Interviewer: A threonine on a strand of the target, a glutaredoxin domain-containing protein from Rhabditidae, meets all three CDR loops of this nanobody.

The target is: MGGSASTPPKPALSEHSKQIVEEVKQHAVVIYTKDGCGYCVKAKNELYEDGITYTEKNLNTVAKVIPNPQEYINGLMDLTRQRTVPQIFICGKFVGGYTELNALRPNLAKILETCSLDKGETLRREFASKI

The starting binder is: EVQLVESGGGLVQPGGSLRLSCAASGFTFSVSGMSWVRQAPGKGLEWVAVIGPFLKEKDYVDSVKGRFTISRDNAKKSLYLQMNSLRAEDTAVYYCARAGNENDRGIPLTGVVRGQGTLVTVSS

Modelled complex:
Amino acid sequence: MGGSASTPPKPALSEHSKQIVEEVKQHAVVIYTKDGCGYCVKAKNELYEDGITYTEKNLNTVAKVIPNPQEYINGLMDLTRQRTVPQIFICGKFVGGYTELNALRPNLAKILETCSLDKGETLRREFASKI
Amino acid sequence: EVQLVESGGGLVQPGGSLRLSCAASGFTFSVSGMSWVRQAPGKGLEWVAVIGPFLKEKDYVDSVKGRFTISRDNAKKSLYLQMNSLRAEDTAVYYCARAGNENDRGIPLTGVVRGQGTLVTVSS
């Protein structure tokens, strides 16, 4: 008879997942897309309609310019635990796909105004300059 | 309702300067990237400059680098373009516009929301 099951520790992030964590912190809104993705188009149009600037990372384009594109894509999917696009990050935090973005819509501009982008690059420089 | 109102255009000699302004309303200006685009007589729209909402990162088309400066004042919901060392080829109607995808610096989105424009004429 098994007692209470212990939850195994989460595996450490891959190097590509760690890279993606840092990449998405550099922009207020990051959306990962693929060519021919209808919900990606809906997400981008919704952001534009609401006056919200975003940074698109098209996985088809990324695949042409990086040495290990499948490992990068695997790192993204492992990080978010979502296999479909769009994959949307708000202030460095994964929020999901189009459905989750649409649910945030009434509040997203306010969230972005109060979201400190943490100034990750600035904070790292300030920390590094201290003892 | 979204409104963008450009002003500050006029007639100026080559080498002169102008400062364009854009008053924005009807959307959350502080989270919107903003751009200047222009249309020379008989030509299509040309992207000129863009400024981001948070870090205020700036970029320009090569032909205006070093001569034009884009800036914004989020408290006043205003966008500006300081144009120095003006040339005849800068003659155009200038529009302010919202920038959607930060990676589309030379290609406006379909249905770009822009104002009525302000005419800049550089005449020798």
């Amino acid at each position: 008879m098994g007692g209470s099951a212990s939850t195994p520790p989460k595996p450490a992030l891959s190097e590509h997942s760690k890279q993606i964590v840092e990449e998405v912190k550099q922009h207020a809104v990051v959306i990962y897309t693929k060519d021919g993705c209808g919900y990606c188009v809906k997400a981008k149009n919704e952001l534009y309609e609401d006056g919200i600037t975003y940074t698109e990372k098209n996985l088809n384009t990324v695949a042409k310019v990086i040495p290990n594109p499948q490992e990068y894509i695997n790192g993204l999917m492992d990080l978010t635990r979502q296999r479909t696009v769009p994959q949307i990050f708000i202030c460095g935090k994964f929020v999901g796909g189009y459905t989750e973005l649409n649910a945030l819509r009434p509040n997203l501009a306010k969230i972005l105004e109060t979201c400190s982008l943490d100034k990750g690059e600035t904070l790292r420089r300030e920390f590094a300059s201290k003892i | 309702e979204v409104q963008l109102v450009e002003s500050g255009g006029g007639l100026v000699q080559p080498g002169g300067s102008l400062r364009l302004s854009c008053a924005a309303s009807g959307f959350t200006f502080s989270v919107s990237g903003m751009s200047w685009v222009r249309q020379a007589p008989g030509k299509g729209l040309e992207w000129v400059a863009v400024i981001g909402p948070f870090l205020k990162e700036k970029d320009y088309v090569d032909s205006v680098k070093g001569r034009f400066t884009i800036s914004r004042d989020n408290a006043k919901k205003s966008l500006y373009l300081q144009m120095n060392s003006l040339r005849a080829e800068d003659t155009a109607v200038y529009y302010c516009a919202r920038a959607g995808n930060e990676n589309d610096r030379g290609i406006p989105l379909t249905g770009v929301v822009r104002g009525q424009g302000t005419l800049v004429t550089v005449s020798s």

How do they fit together?

Designer: That threonine is target T53. Binder CDR1 and CDR3 hydrogen-bond along its strand, while CDR1 and CDR2 reach the helix around target L112. Numbering is sequential along each chain, not an antibody scheme. Every structure and binding outcome here is a computational judgment, not a measurement.

Interviewer: Binder V31 pairs backbones with target T53 and touches L112 and E113. Binder R98 contacts target Y48 and G51, and binder N101 contacts target Y54 and E56. Is V31→Y/R98→A/N101→F deleterious to binding?

Designer: Yes, it is predicted to be severely deleterious, with no reliable pose. Losing the polar side chains at 98 and 101 may contribute, but the mutations can't be separated.

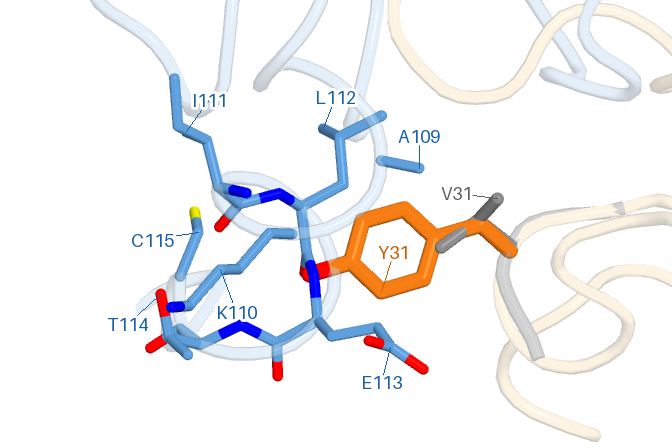
V31→Y on the earlier pose near target L112 and E113, with the old side chain gray, the new orange and target residues blue. The close-ups each come from a single predicted structure, whose polar contacts are dashed; the text follows the consensus of the predictions, so the two can differ.

Interviewer: In CDR2, F54 rests against target A28, L112 and L117. Is F54→L something I'd regret ordering?

Designer: Probably; predicted binding gets worse, and the placement becomes uncertain. Leucine may cover this hydrophobic patch less fully than a ring.

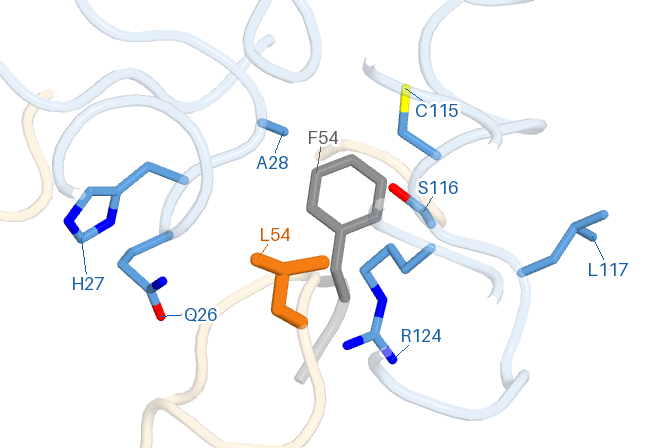
F54→L near target A28 and L117.

Interviewer: S32 in CDR1 hydrogen-bonds to the backbone of target G51. Does S32→Y hurt binding?

Designer: Yes, it is expected to hurt badly. No dependable pose emerges, but tyrosine probably can't fit where serine's short hydroxyl reaches the backbone.

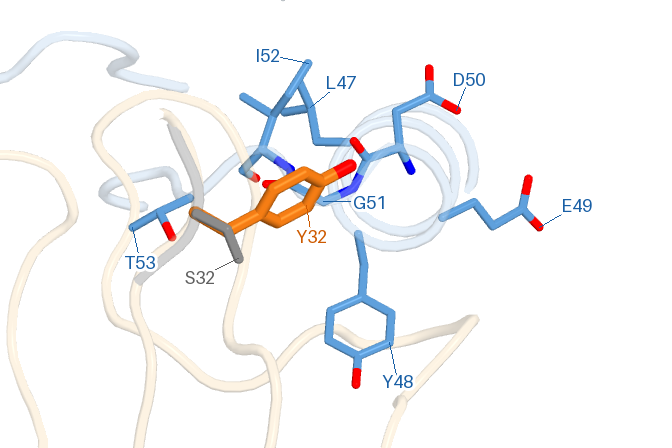
S32→Y on the earlier pose near target D50 and G51.

Interviewer: Binder S30 hydrogen-bonds to target E113. Pick the word for S30→R's binding: stronger or weaker?

Designer: Far weaker, by prediction, and without a trustworthy pose. Pairing opposite charges sounds attractive, but a short side chain may matter more here.

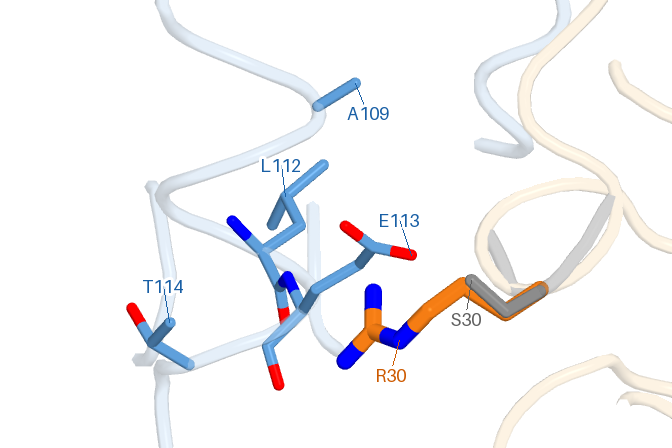
S30→R on the earlier pose near target E113.

Interviewer: CDR1's T28 lies against target A109 and E113, and CDR3's G111 grazes target Y48. Is T28→L/G111→L a weaker or stronger partner?

Designer: Much weaker, it appears from the prediction. The binder has no settled position, so contacts can't assign the blame.

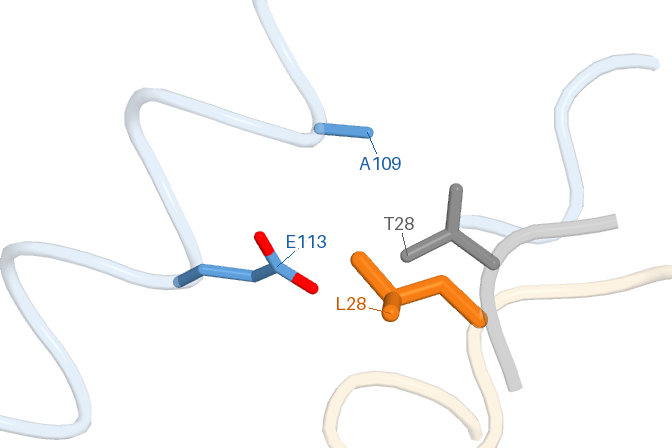
T28→L near target A109 and E113.

Interviewer: How does V31→Y/N101→I, changing residues that meet target T53 and E56 respectively, stack up against the running best?

Designer: Far behind it, as computed, with unclear geometry. Isoleucine can't make asparagine's side-chain hydrogen bonds, though the tyrosine could equally be responsible.

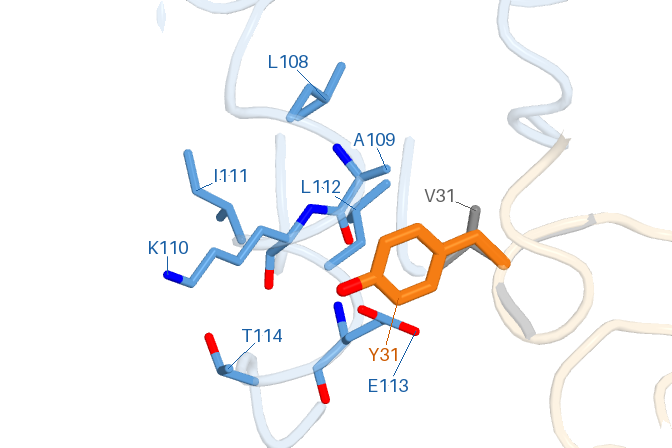
V31→Y on the earlier pose near target A109 and L112.

Interviewer: Binder R98 hydrogen-bonds to the backbone of target Y48, which binder G111 brushes. Is R98→W/G111→A deleterious?

Designer: Yes, strongly so in the prediction, and no credible pose remains. A rigid ring or the loss of glycine's flexibility might disturb CDR3.

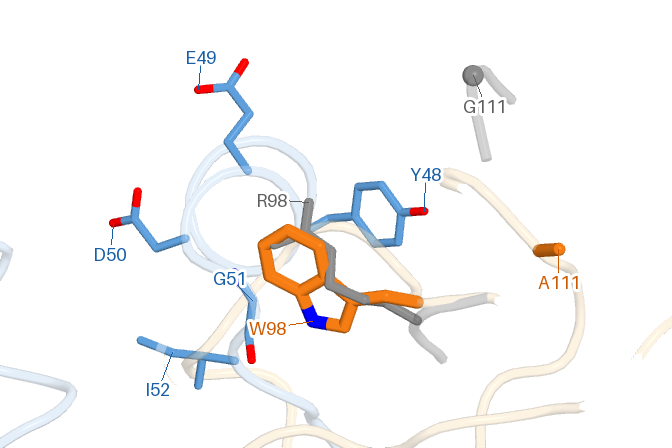
R98→W/G111→A on the earlier pose near target Y48 and G51.

Interviewer: CDR3's E102 touches target T53, pairs backbones with Y54 and hydrogen-bonds to T55. Would I regret ordering E102→K?

Designer: Probably; modelled binding gets worse, with an uncertain pose. Lysine reverses the charge and can't accept hydrogen bonds, which may matter beside target T55.

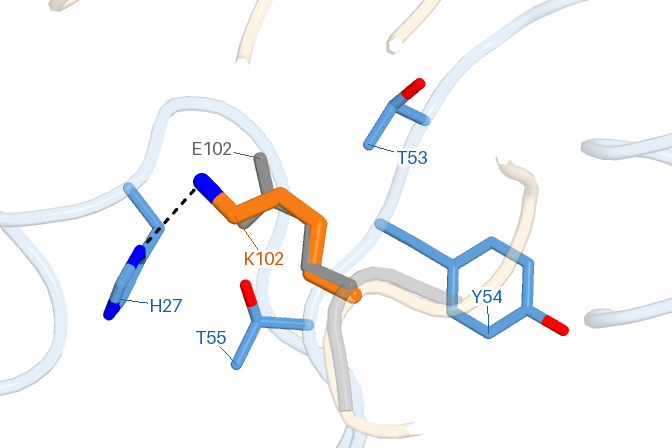
E102→K near target T53, Y54 and T55.

Interviewer: Does T28→Q/G111→I hurt, given binder T28's contacts with target A109 and E113 and binder G111's glancing one with target Y48?

Designer: Yes, predicted binding suffers greatly, and the placement is unresolved. Both candidates changing this pair enlarge both residues, so crowding at either is plausible.

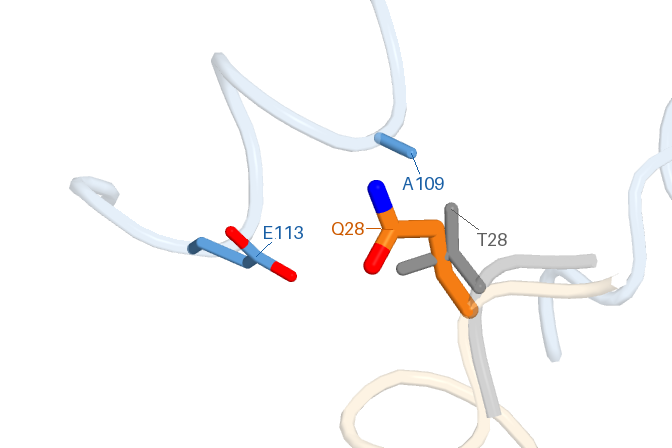
T28→Q near target A109 and E113.

Interviewer: Binder V31 sits between target T53, L112 and E113. Stronger or weaker with V31→F alone?

Designer: Far weaker, as modelled, with no firm pose. The ring seems poorly accommodated with the surrounding loops as they stand. The starting design remains the running best.

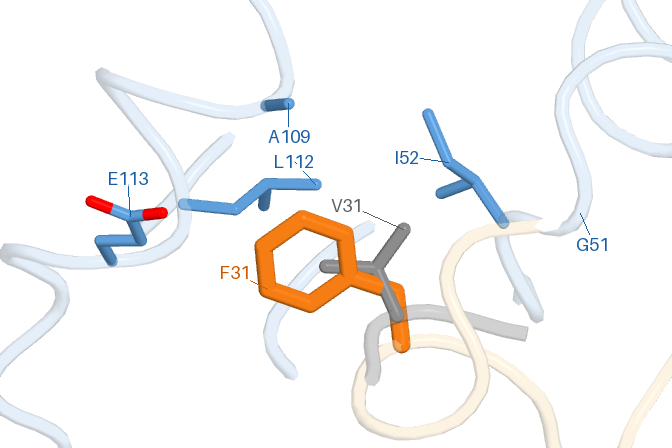
V31→F near target I52, A109 and L112.

Interviewer: CDR3's G100 pairs backbones with target Y54. Is G100→I a weaker or stronger partner?

Designer: Stronger, the prediction suggests, and it becomes the running best. I100 keeps that bond and nestles against target Y48, G51 and Y54. The added hydrophobic packing probably outweighs what is lost: binder R98's contact with target G51, and hydrogen bonds from binder N101 to target E56's backbone and binder V113 to target Y48.

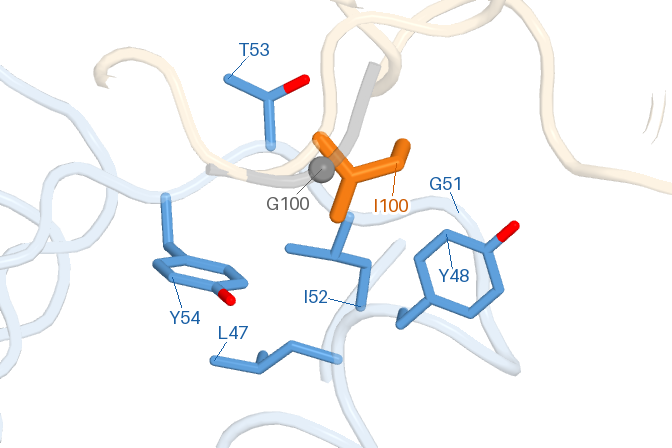
G100→I near target Y48, G51 and Y54.

Interviewer: CDR2's K56 has no lasting target contact, while the backbone of CDR3's A99 hydrogen-bonds to target T53. How does K56→G/A99→V stack up?

Designer: Ahead of the running best in predicted binding, so both mutations carry forward. V99 keeps the bond and G56 gains no steady partner, leaving the improvement unexplained by contacts.

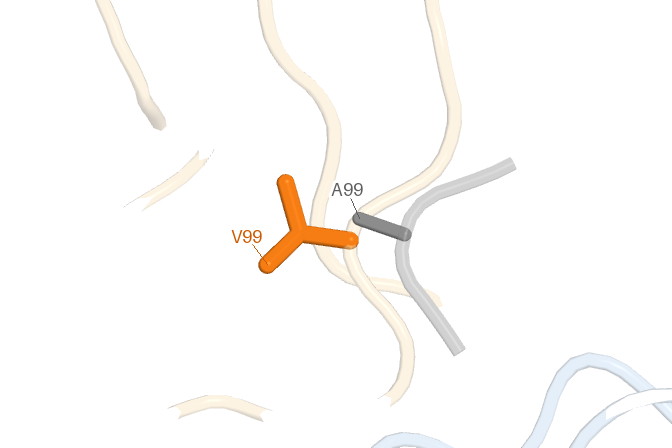
A99→V, with no target residue close enough to draw.

Interviewer: Binder S30 now both touches and hydrogen-bonds to target E113. Is S30→K deleterious?

Designer: Yes, highly deleterious to computed binding. Lysine still touches E113, but the hydrogen bond disappears. As with arginine, positive charge seems no substitute for serine's compact geometry.

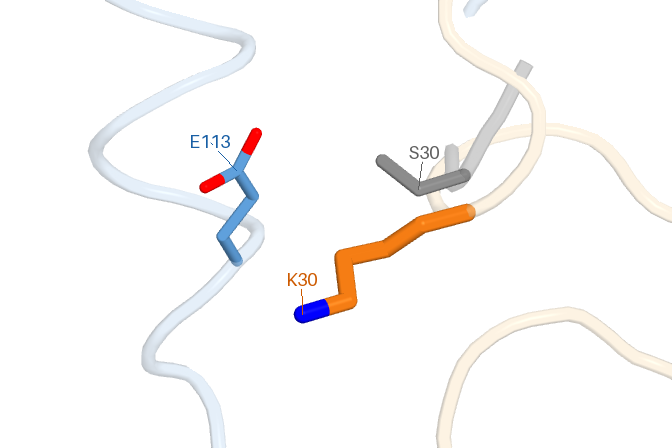
S30→K beside target E113.

Interviewer: Binder T28 touches target A109, while CDR2's G52 and E57 have no consistent target contacts. Would I regret T28→K/G52→R/E57→K?

Designer: Probably; expected binding falls sharply. Yet K28 still touches target A109, K57 hydrogen-bonds to target Q26, and target H27 meets binder F54 and, faintly, R52. These contacts don't explain the drop.

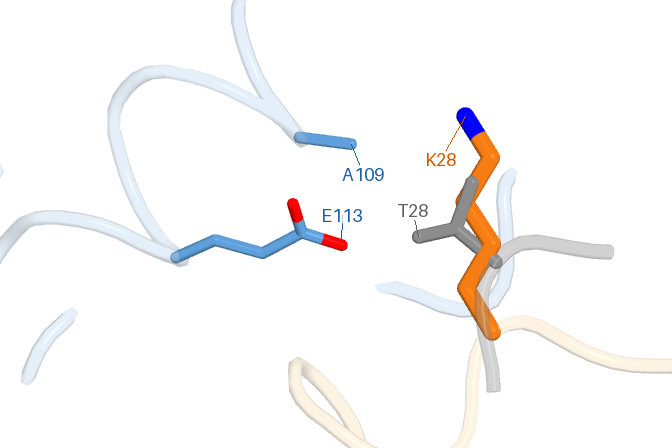
T28→K near target A109 and E113.

Interviewer: With binder T28 against target A109 and binder F54 against target A28 and L112, does T28→L/F54→D hurt?

Designer: Yes, it is predicted to hurt severely, leaving no convincing pose. Burying aspartate against a hydrophobic patch is probably costly, though T28→L may contribute.

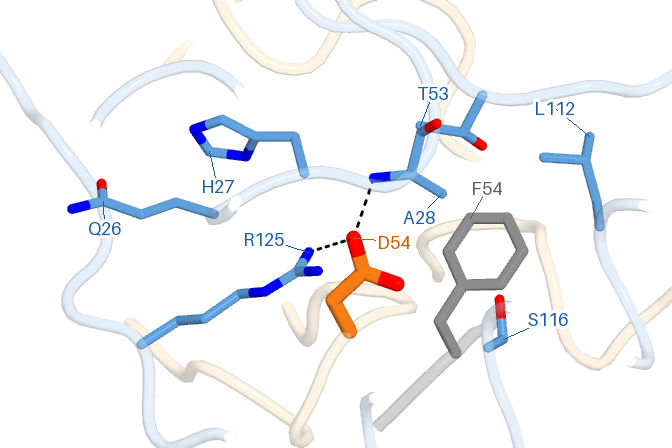
F54→D near target A28 and L112.

Interviewer: Binder V31 now touches target I52 and A109. Both it and binder G33 hydrogen-bond to target T53, and binder G52 has no steady contact. Stronger or weaker with V31→F/G33→S/G52→R?

Designer: Stronger, by prediction, making this the running best. The pose shifts. F31 keeps valine's packing partners and backbone pairing, S33 adds packing against target T53, and R52 lies against target H27 and hydrogen-bonds to it. Binder L55 gains target H27 and A28, and binder E57 also bonds to H27. Binder T28 leaves target A109, while binder S30 and E102 lose their bonds to target E113 and T55.

Since V31→F alone fares badly in the starting design, its effect apparently depends on context. No single mutation can take the credit.

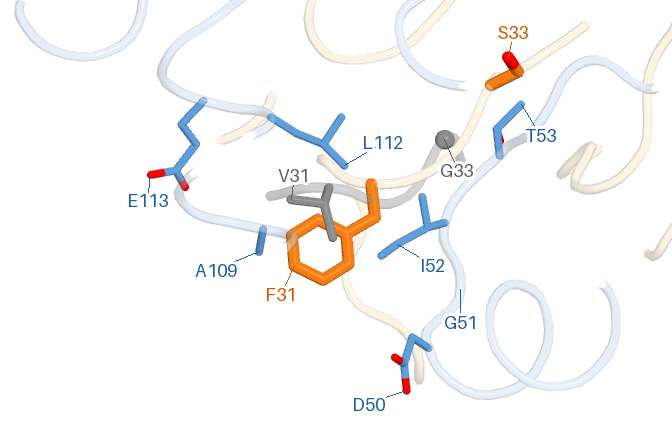
V31→F/G33→S near target I52, T53 and A109.

Interviewer: CDR2's L55 rests against target H27, A28, C115 and K119, and CDR3's L109 skims target E56. Is L55→D/L109→G a weaker or stronger partner?

Designer: Much weaker, it appears from the modelling. Neither new residue holds a target contact, and the pose moves. Target T53 loses its backbone pairing with binder F31 and its contact with binder P53, and target H27 loses binder E57. Binder F31 and R98 gain target L112 and G51, apparently too little to compensate. Losing L55's hydrophobic packing is the likelier cause, though it isn't isolated.

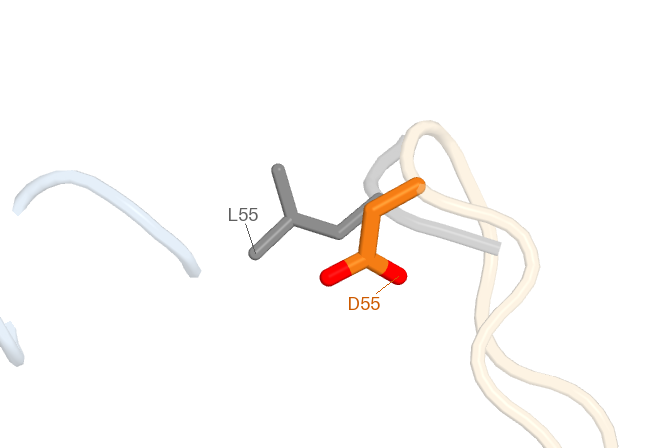
L55→D with the old binder laid onto the new pose and no target residue close enough to draw.

Interviewer: Which candidate is best overall?

Designer: The one carrying V31→F/G33→S/G52→R/K56→G/A99→V/G100→I, predicted to bind far better than the start, with a confidently modelled interface.

Its sequence is: EVQLVESGGGLVQPGGSLRLSCAASGFTFSFSSMSWVRQAPGKGLEWVAVIRPFLGEKDYVDSVKGRFTISRDNAKKSLYLQMNSLRAEDTAVYYCARVINENDRGIPLTGVVRGQGTLVTVSS

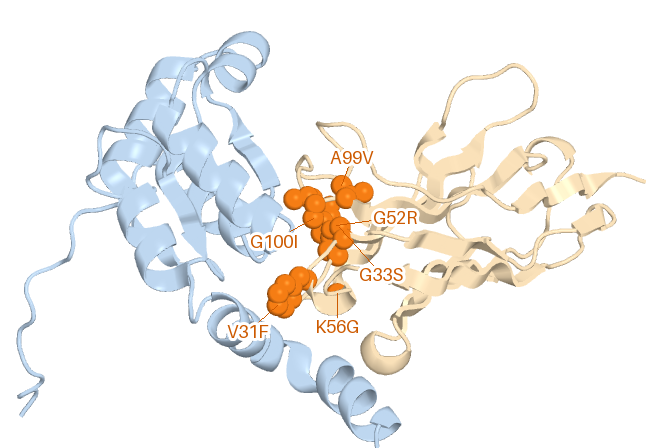
The final complex, with the target pale blue, the binder pale orange and side chains differing from the start as orange spheres.

Interviewer: What does this target want from a binder?

Designer: The predictions favor backbone hydrogen bonds along target T53 to E56, supplied by binder positions 31, 33, 99, 100 and 102. Around them, they favor hydrophobic side chains: isoleucine at binder 100 against target Y48 and Y54, phenylalanine at binder 54 against target A28 and L112, and probably leucine at binder 55.

Polar residues complete the modelled interface. Binder S32 reaches target G51, binder N101 bonds to target Y54 and E56, binder R52 and E57 hold target H27, and binder D104 forms a salt bridge with target K57. Binder F31, S33 and R52 are supported only as a set.

On the binder, the predictions disfavor long positive side chains at 30, tyrosine at 32 and lysine at 102. Less certainly, because those mutations come in combinations, they also disfavor aspartate at 54 or 55 and larger residues at 28 or 111.